# Designing an antibody Fv against a putative pterin-4-alpha-carbinolamine dehydratase

The target is a putative bacterial pterin-4-alpha-carbinolamine dehydratase: MAERDPLTAAEVRENLAHWEGWSGDTSRISKTYQLDYYTSIEVINEVAEVAQRLQHHPDIDIRWERLHFSMTTYTAGGVVTPLDFKLVAEIERIAAAHGATTAA

The starting heavy chain (HC) and light chain (LC), each numbered sequentially, are: VH: QVQLVQSGAEVKKPGASVKVSCKASGYTFTTFAIHWVRQAPGQGLEWMGYIITKSGDAKYAQNFQDRVTMTRDTSISTAYMELSRLRSDDTAVYYCARDYFPYPESGMAYWGQGTTVTVSS VL: DIVMSQSPSSLSASVGDRVTITCKSSQSLFYRLIGEDLLAWYQQKPGKSPKLLIYWASELESGVPDRFSGSGSGTDFTLTISSLQPEDFATYYCQQYYDGSTFGQGTKLEIK

Predicted structure:
């Protein structure tokens, strides 16, 4: 299960550099998007479908027009793994399709 | 709905150049790279390169590096591919395609309709 | 460049058949930072643009029927159609996107 092998600090840093607005460390990564409340609900539903297919779910927090995603791999001991970045890629694709921007 | 609409068919002579355009709509143009792929009659798909629409930086397939130039105009959400020193074996349909993920070198989910370029003496 | 070898070059099958198409790369396509093989499968019908079926070797694109599946890792990959339908008549391509991009030569699937 290579996708659940913990990433090193250098690998997490390298991976985060590819994804605008994502930050964190070897324990957890996160990003907040800016988008309309009802559009955020659509994004959440699409992300949930992908998360269920991947069997890996982000923490999701919505506060009006701010949509926050946070993740770690609990089954690897609460550390960031390739599976977390696989989910980042899918979230970024879905968010882009709905016109989301990085929140300040 | 993501759309990529390409310029019309071209007939060229050997030694000339061709410039194909690809106008994007339905998404933020600078978020995704644009690839160019060609297909000669009865042949398979051949990747030519991509352009990072935000920066304008391009990566070219080795076989095209000395003849291809990829550019874009972000003000009109349009990517361009120019192939110079044309020869008859450049006769093909030329496609633009957008990346699946918002970073380069991913699968290509959205394709233009193709532009037929015929090179004949 | 990474070379992609696809087989067979053509294949005839009947509606309802299970069909497999294989693709082999000259080097591993596994990308550790994502934990996935950077390989895609496309379907192309005559006169049409290619359609993405599968990304990351095994992930099905939205709207693609579940009779399509991808498998394999490293250098050896397989596209499977579990029960062939008349609309599956097409040419299929694998693509590596580990370093630049390279397509396989294609497999033309014809219905008997």
């Amino acid at each position: 299960m290579a996708e659940r092998d913990p990433l090193t600090a250098a690998e997490v840093r390298e991976n985060l550099a590819h994804w605008e607005g994502w930050s964190g460390d070897t324990s957890r990564i996160s990003k907040t998007y800016q988008l309309d409340y009802y559009t955020s609900i659509e994004v959440i539903n699409e992300v949930a479908e992908v998360a269920q297919r991947l069997q890996h779910h982000p923490d999701i927090d919505i506060r009006w027009e701010r949509l926050h995603f946070s993740m770690t791999t609990y089954t690897a001991g609460g550390v960031v793994t390739p599976l977390d970045f696989k989910l980042v890629a899918e979230i970024e694709r879905i968010a882009a399709a709905h016109g989301a921007t990085t929140a300040a | 709905q993501v759309q990529l609409v390409q310029s019309g068919a071209e007939v060229k002579k050997p030694g000339a150049s061709v410039k194909v355009s690809c106008k994007a709509s339905g998404y933020t143009f600078t978020t995704f790279a644009i690839h160019w792929v060609r297909q000669a009659p009865g042949q398979g798909l051949e990747w030519m390169g991509y352009i990072i629409t935000k920066s304008g930086d391009a990566k070219y397939a080795q076989n095209f590096q000395d003849r291809v130039t990829m550019t874009r105009d972000t003000s009109i959400s349009t990517a361009y591919m120019e192939l110079s020193r044309l020869r008859s074996d450049d006769t093909a349909v030329y496609y633009c395609a957008r990346d699946y993920f918002p970073y380069p070198e991913s699968g290509m989910a959205y394709w233009g309709q193709g532009t037929t370029v015929t090179v004949s003496s | 460049d990474i070379v992609m070898s696809q087989s067979p070059s053509s294949l005839s099958a009947s509606v309802g058949d299970r069909v497999t198409i294989t693709c082999k790369s000259s080097q591993s396509l596994f990308y550790r930072l994502i934990g996935e093989d950077l390989l895609a499968w496309y379907q192309q019908k005559p006169g049409k643009s290619p359609k993405l079926l599968i990304y990351w070797a095994s992930e099905l694109e939205s709207g693609v029927p579940d009779r399509f599946s991808g498998s394999g890792s490293g250098t050896d990959f397989t596209l499977t159609i579990s029960s062939l339908q008349p609309e599956d008549f097409a040419t299929y391509y694998c693509q590596q996107y580990y370093d630049g991009s390279t397509f396989g030569q294609g497999t033309k699937l014809e219905i008997k």

All structures and binding changes here are computed predictions, not laboratory measurements.

## Step 1: HC Y103E + LC R32L

Q: After these replacements, how well does the antibody bind?

A: Probably far less well than the starting design. Originally, HC Y103 rests against target W19, while LC R32 forms a salt bridge with target E11 and a hydrogen bond to the target P6 backbone. The variant cannot be placed reliably; losing either the ring or the positive charge could be responsible.

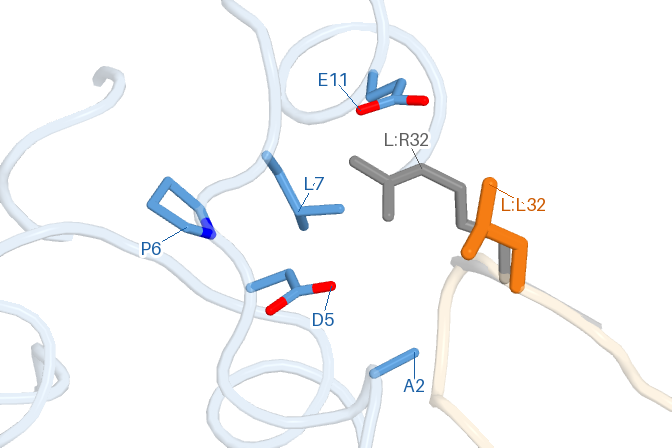
LC R32L, with the old side chain gray, the new one orange, and target residues including P6 and E11 blue. Throughout, dashed lines are the polar contacts of just the one model drawn; some don't hold up in repeat predictions, and the text doesn't count them.

## Step 2: LC R32N + LC E59V

Q: Does this pair make the antibody less sticky?

A: Yes, far less sticky in the prediction. It removes the charges behind the salt bridges from LC R32 to target E11 and from LC E59 to target R53. No dependable complex emerges, and the starting design stays.

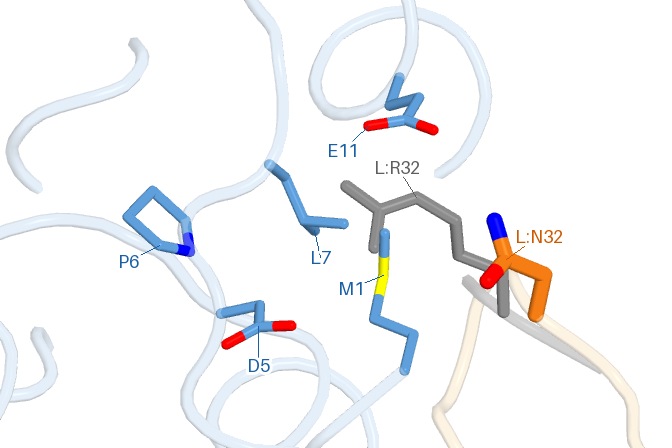
LC R32N beside target D5, P6, L7 and E11.

## Step 3: HC P104I

Q: Would this variant bind better or worse than the best design so far?

A: Better, by prediction, so it is carried forward. Proline at this CDR-H3 position has no stable target contact, whereas isoleucine lies against target H18 and W19, plausibly covering their rings with its branched hydrocarbon. HC Y103 also gains contact with target E20, and LC I34 with target K86.

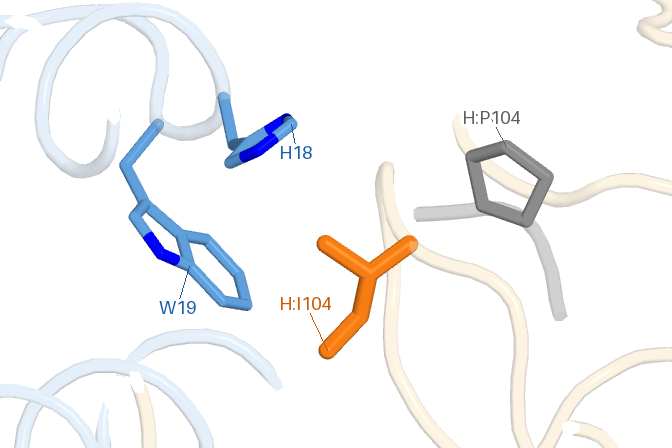
HC P104I beside target H18 and W19.

## Step 4: HC Y100K + HC I104P

Q: How well does the antibody bind after this pair?

A: Probably less well than before. HC Y100 hydrogen-bonds to target R93; lysine keeps contact but loses that bond and brings like charges together. Restoring proline also gives up target H18 and W19, so both replacements may contribute.

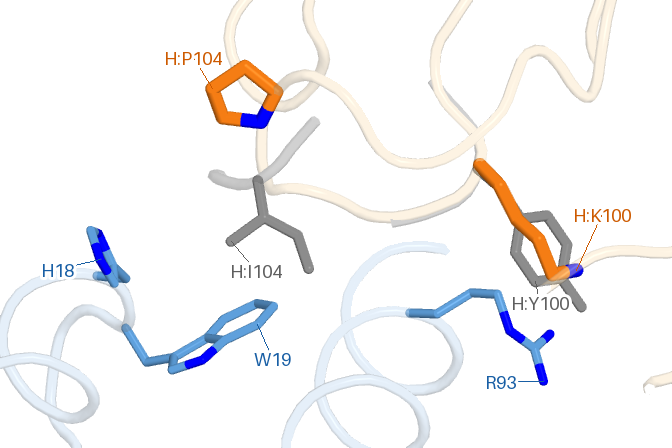
HC Y100K + HC I104P with target H18, W19 and R93.

## Step 5: LC Y55N + LC W56R

Q: With these replacements, does the antibody lose its grip?

A: Yes, predicted binding falls sharply. Framework residue LC Y55 hydrogen-bonds to target E90, and LC W56 in CDR-L2 covers target K86, A89 and E90. The variant has no trustworthy placement, which suggests that this helix needs at least one of the rings.

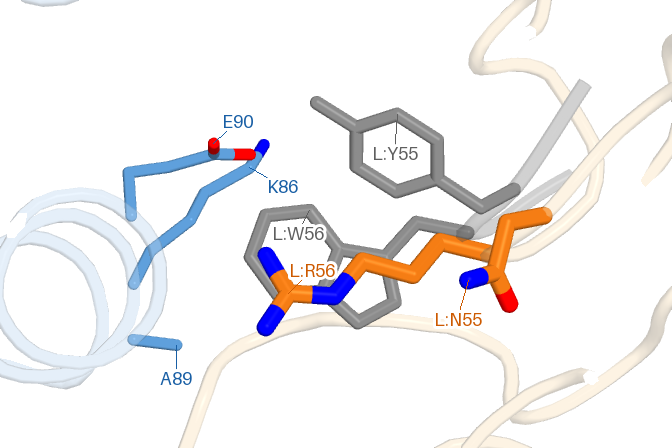
LC Y55N + LC W56R with target K86, A89 and E90.

## Step 6: LC I34L + LC D37N

Q: Would this CDR-L1 variant bind better or worse?

A: Better in the model, and both replacements are kept. LC L34 touches target F85 and K86 just as isoleucine does, and LC position 37 has no lasting contact before or after. The contacts do not explain the gain.

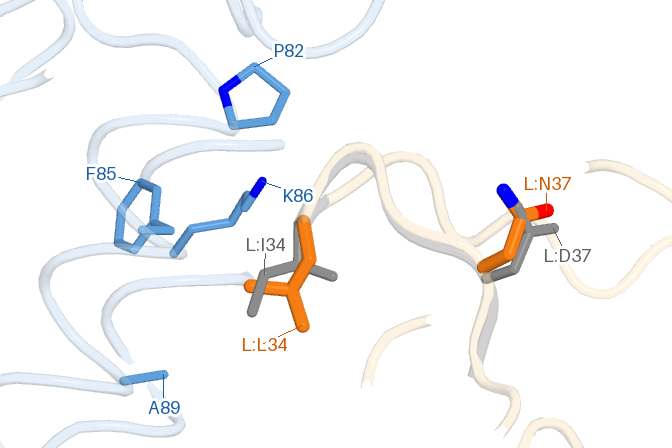
LC I34L + LC D37N with target P82, F85, K86 and A89.

## Step 7: HC F32V

Q: How well does the antibody bind with valine here?

A: Probably less well. The CDR-H1 phenylalanine reaches target A96, and valine appears too short to do so. LC Y55 and LC W56 also lose their close fit against target E90.

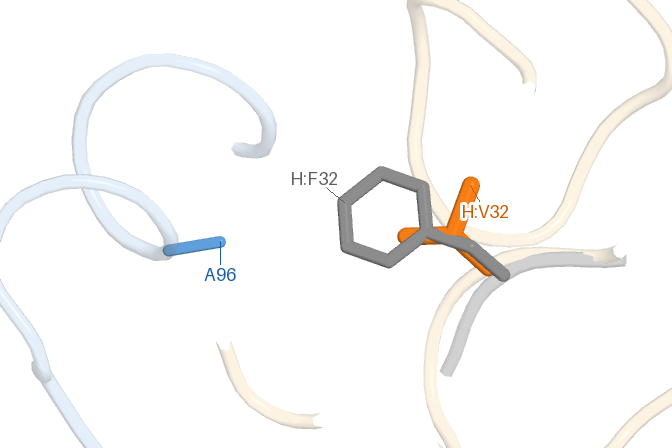
HC F32V beside target A96.

## Step 8: LC G35A + LC Y98K

Q: Does the antibody become less sticky with this pair?

A: No, it is predicted to be stickier, and both are carried forward. LC G35 only grazes target E3 and P82, while alanine settles against both and against target A2. LC position 98, in CDR-L3, has no stable contact either way.

Some contacts disappear: LC F30 with target A2, LC W56 with target E90, and a hydrogen bond from LC Y55 to target R53. The added methyl group may fill a gap, but its effect is not isolated.

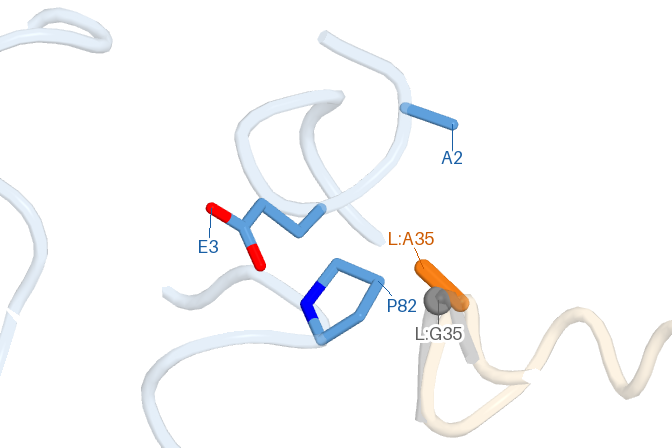
LC G35A beside target A2, E3 and P82.

## Step 9: LC E36Y

Q: Is this variant better or worse than the best design so far?

A: Worse in predicted binding. Tyrosine removes a negative charge near target E3 and still touches target K86, but gives up the salt bridge to it. That lysine gains a hydrogen bond involving the LC A35 backbone and loses contact with LC L34. The salt bridge seems worth the nearby repulsion.

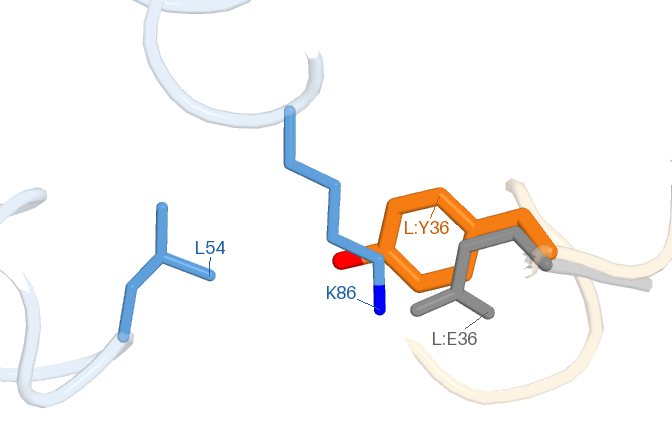
LC E36Y beside target L54 and K86.

## Step 10: LC R32K + LC L33P

Q: After these replacements, how well does the antibody bind?

A: Probably less well. Lysine keeps the salt bridge to target E11 but loses arginine's hydrogen bond to the target P6 backbone. Proline retains a backbone hydrogen bond to target N15 but lacks leucine's fit against target E11, E14 and N15. Renewed contact between LC W56 and target E90 apparently cannot compensate.

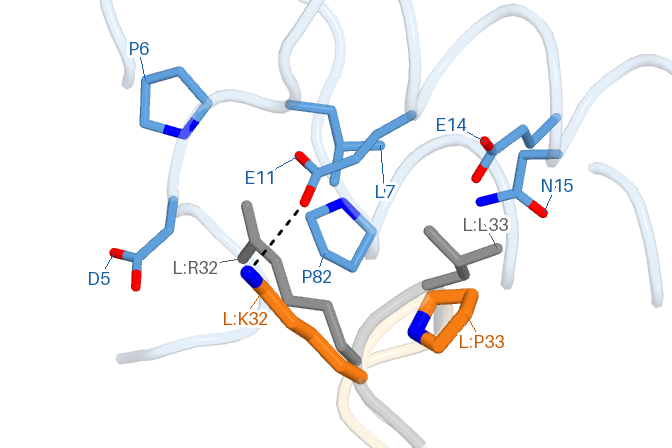
LC R32K + LC L33P with target P6, E11, E14 and N15.

## Step 11: HC I104R + LC L34I

Q: Is this variant less sticky toward the target?

A: Yes, according to the prediction. HC R104 keeps contact with target H18 and W19 and adds a hydrogen bond to target N15. LC I34 holds target F85 but lets go of target K86. Either that loss or the cost of partly burying arginine's charge could explain the decline.

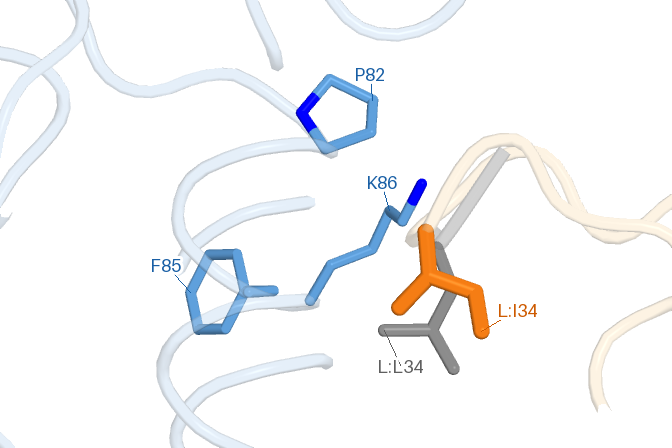
LC L34I beside target P82, F85 and K86.

## Step 12: LC A35R + LC E59W

Q: Would this pair bind better or worse?

A: Worse, as modelled. LC R35 trades contact with target E3 for a salt bridge to target E11, while LC R32 loses its bond to the target P6 backbone, perhaps through crowding. LC W59 touches target L54, K86 and E90 but sacrifices the salt bridge to target R53. New contacts need not repay the ones they displace.

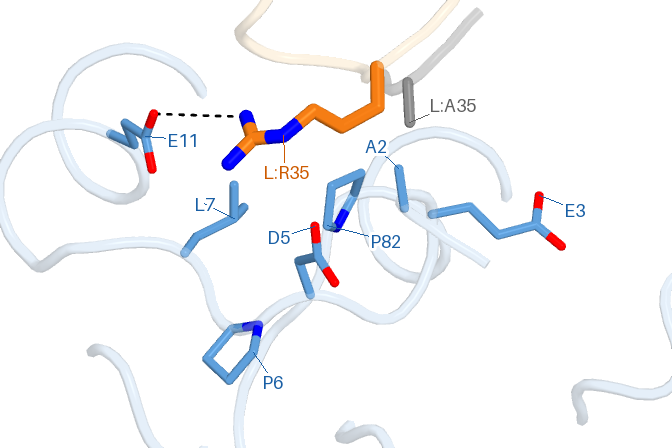
LC A35R beside target A2, E3, E11 and P82.

## Step 13: HC Y103R + LC R32F

Q: How well does the antibody bind with these side chains?

A: Probably far less well. HC R103 forms salt bridges with target E20 and E92 but leaves target W19. LC F32 touches target E11, without the salt bridge or the hydrogen bond to target P6. Elsewhere, LC A35 loses target A2 and LC Y55 gains a hydrogen bond to target R53. As in steps 1 and 2, a large drop accompanies an uncharged LC position 32, though never as a lone replacement.

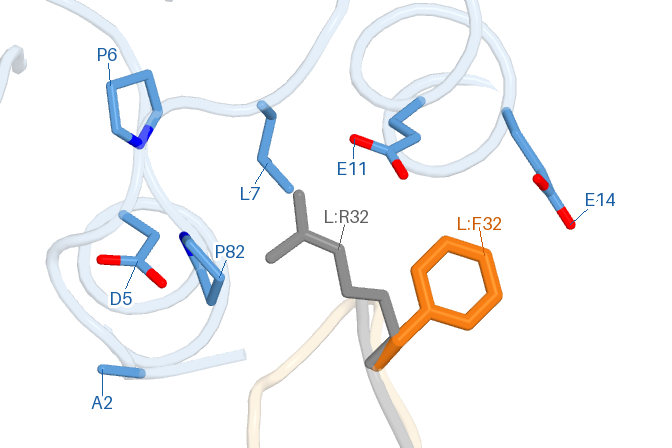
LC R32F beside target P6, E11 and E14.

## Step 14: LC E36W

Q: Does tryptophan here make the antibody less sticky?

A: Yes, far less, by prediction. Like tyrosine, it touches target K86 without a salt bridge. Its bulk also seems to disturb the loop: LC L34 loses target F85 and K86, and LC A35 loses target A2, although LC Y55 gains a hydrogen bond to target R53.

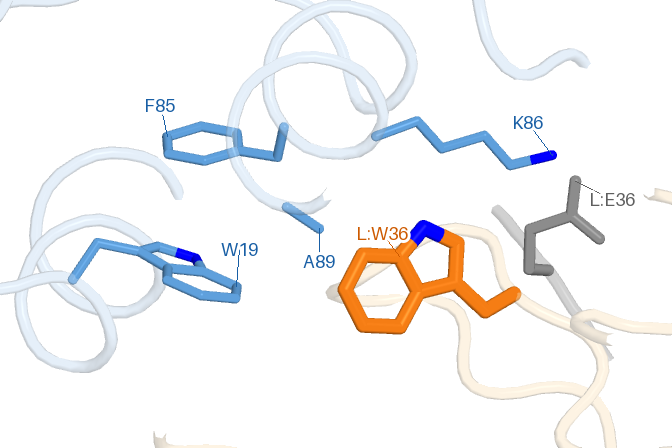
LC E36W beside target W19, F85, K86 and A89.

## Step 15: LC L34T + LC E36D

Q: Would this variant bind better or worse than the best design so far?

A: It is expected to bind worse. Aspartate preserves the salt bridge to target K86 and no longer sits close to target E3, while LC W56 regains target E90. Threonine keeps target F85 but loses target K86. The smaller, more polar LC T34 may be the cost, though the shorter acid could contribute.

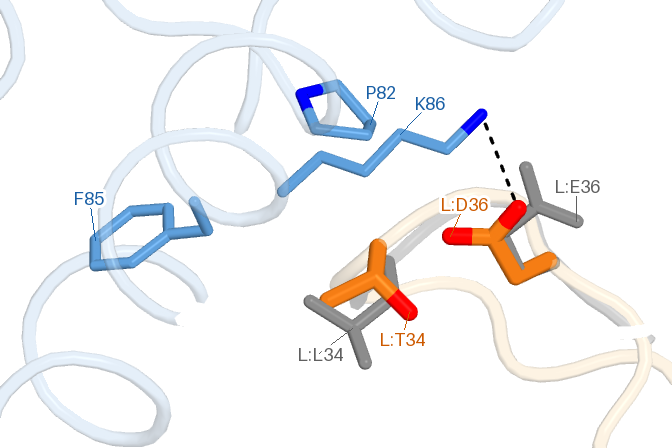
LC L34T + LC E36D with target P82, F85 and K86.

## Step 16: HC A109G

Q: After this replacement, how well does the antibody bind?

A: Probably about as well as before. Neither residue at this CDR-H3 position consistently touches the target, and alanine stays.

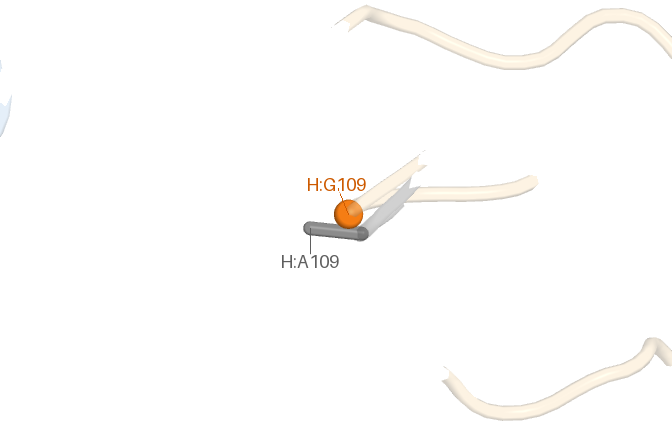
HC A109G, with no target residue near enough to draw.

## Step 17: HC Y103F

Q: Is the antibody less sticky with phenylalanine here?

A: No, it is predicted to be about equally sticky, and tyrosine stays. Phenylalanine loses the hydrogen bond to target E20 but still lies against target W19 and E20, and adds target E92. The ring seems to matter more than its hydroxyl.

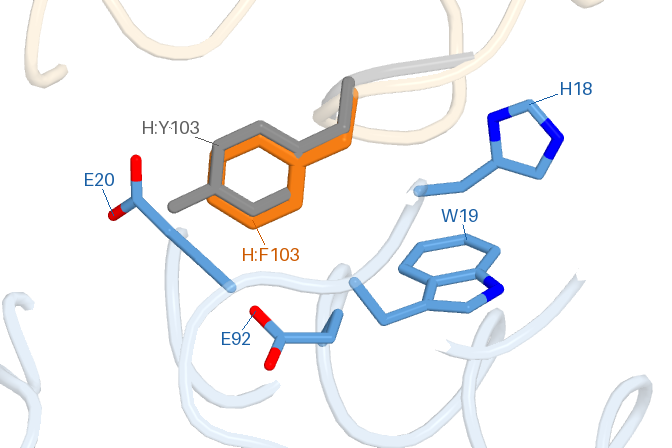
HC Y103F beside target H18, W19, E20 and E92.

## Step 18: HC I104F + LC R32K

Q: Would this pair bind better or worse?

A: Worse, in the prediction. HC F104 touches target H18 and W19, as isoleucine does. LC K32 again keeps the salt bridge to target E11 and loses the bond to the target P6 backbone. The repeat of step 10 points toward arginine's forked hydrogen-bonding group, though a poorer phenylalanine fit remains possible.

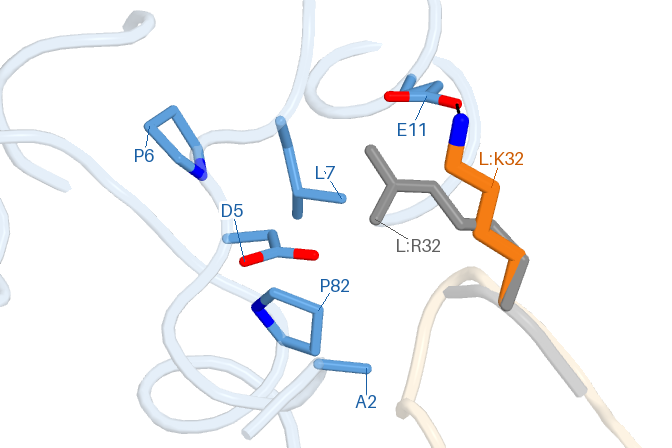
LC R32K beside target P6, L7 and E11.

## The resulting design: HC P104I + LC I34L + LC G35A + LC D37N + LC Y98K

The best design overall combines steps 3, 6 and 8 and is predicted to bind far better than the start, with a confidently modelled interface.

Its sequences are: VH: QVQLVQSGAEVKKPGASVKVSCKASGYTFTTFAIHWVRQAPGQGLEWMGYIITKSGDAKYAQNFQDRVTMTRDTSISTAYMELSRLRSDDTAVYYCARDYFPYIESGMAYWGQGTTVTVSS VL: DIVMSQSPSSLSASVGDRVTITCKSSQSLFYRLLAENLLAWYQQKPGKSPKLLIYWASELESGVPDRFSGSGSGTDFTLTISSLQPEDFATYYCQQYKDGSTFGQGTKLEIK

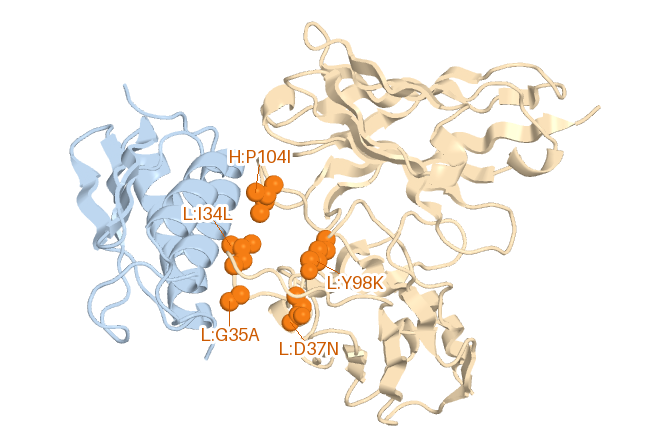
The whole final complex, with the target pale blue, the antibody pale orange, and side chains that differ from the start as orange spheres.

## What this target wants from a binder

In CDR-L1, the predictions favor nonpolar residues flanked by matched charges. LC R32 engages both target E11 and the target P6 backbone, and LC E36 pairs with target K86. Between them, LC L33 lies along target E11, E14 and N15, LC L34 covers target F85 and K86, and the small LC A35 fits by target A2, E3 and P82.

On the heavy chain, they favor an aromatic ring at HC 103 and isoleucine at HC 104 around target W19, and HC F32 reaching target A96. HC Y100 hydrogen-bonds to target R93, which the unvaried HC F101 and HC P102 also touch. The rings of LC Y55 and LC W56 meet the same helix, while LC E59 pairs with target R53.

The predictions argue against trading salt bridges for bulk, shrinking HC F32, and replacing contacting rings with charged side chains. The clearest evidence concerns HC 32, HC 104, LC 36 and the dispensable hydroxyl at HC 103, each changed alone; the other preferences are inferred from paired replacements or modelled contacts.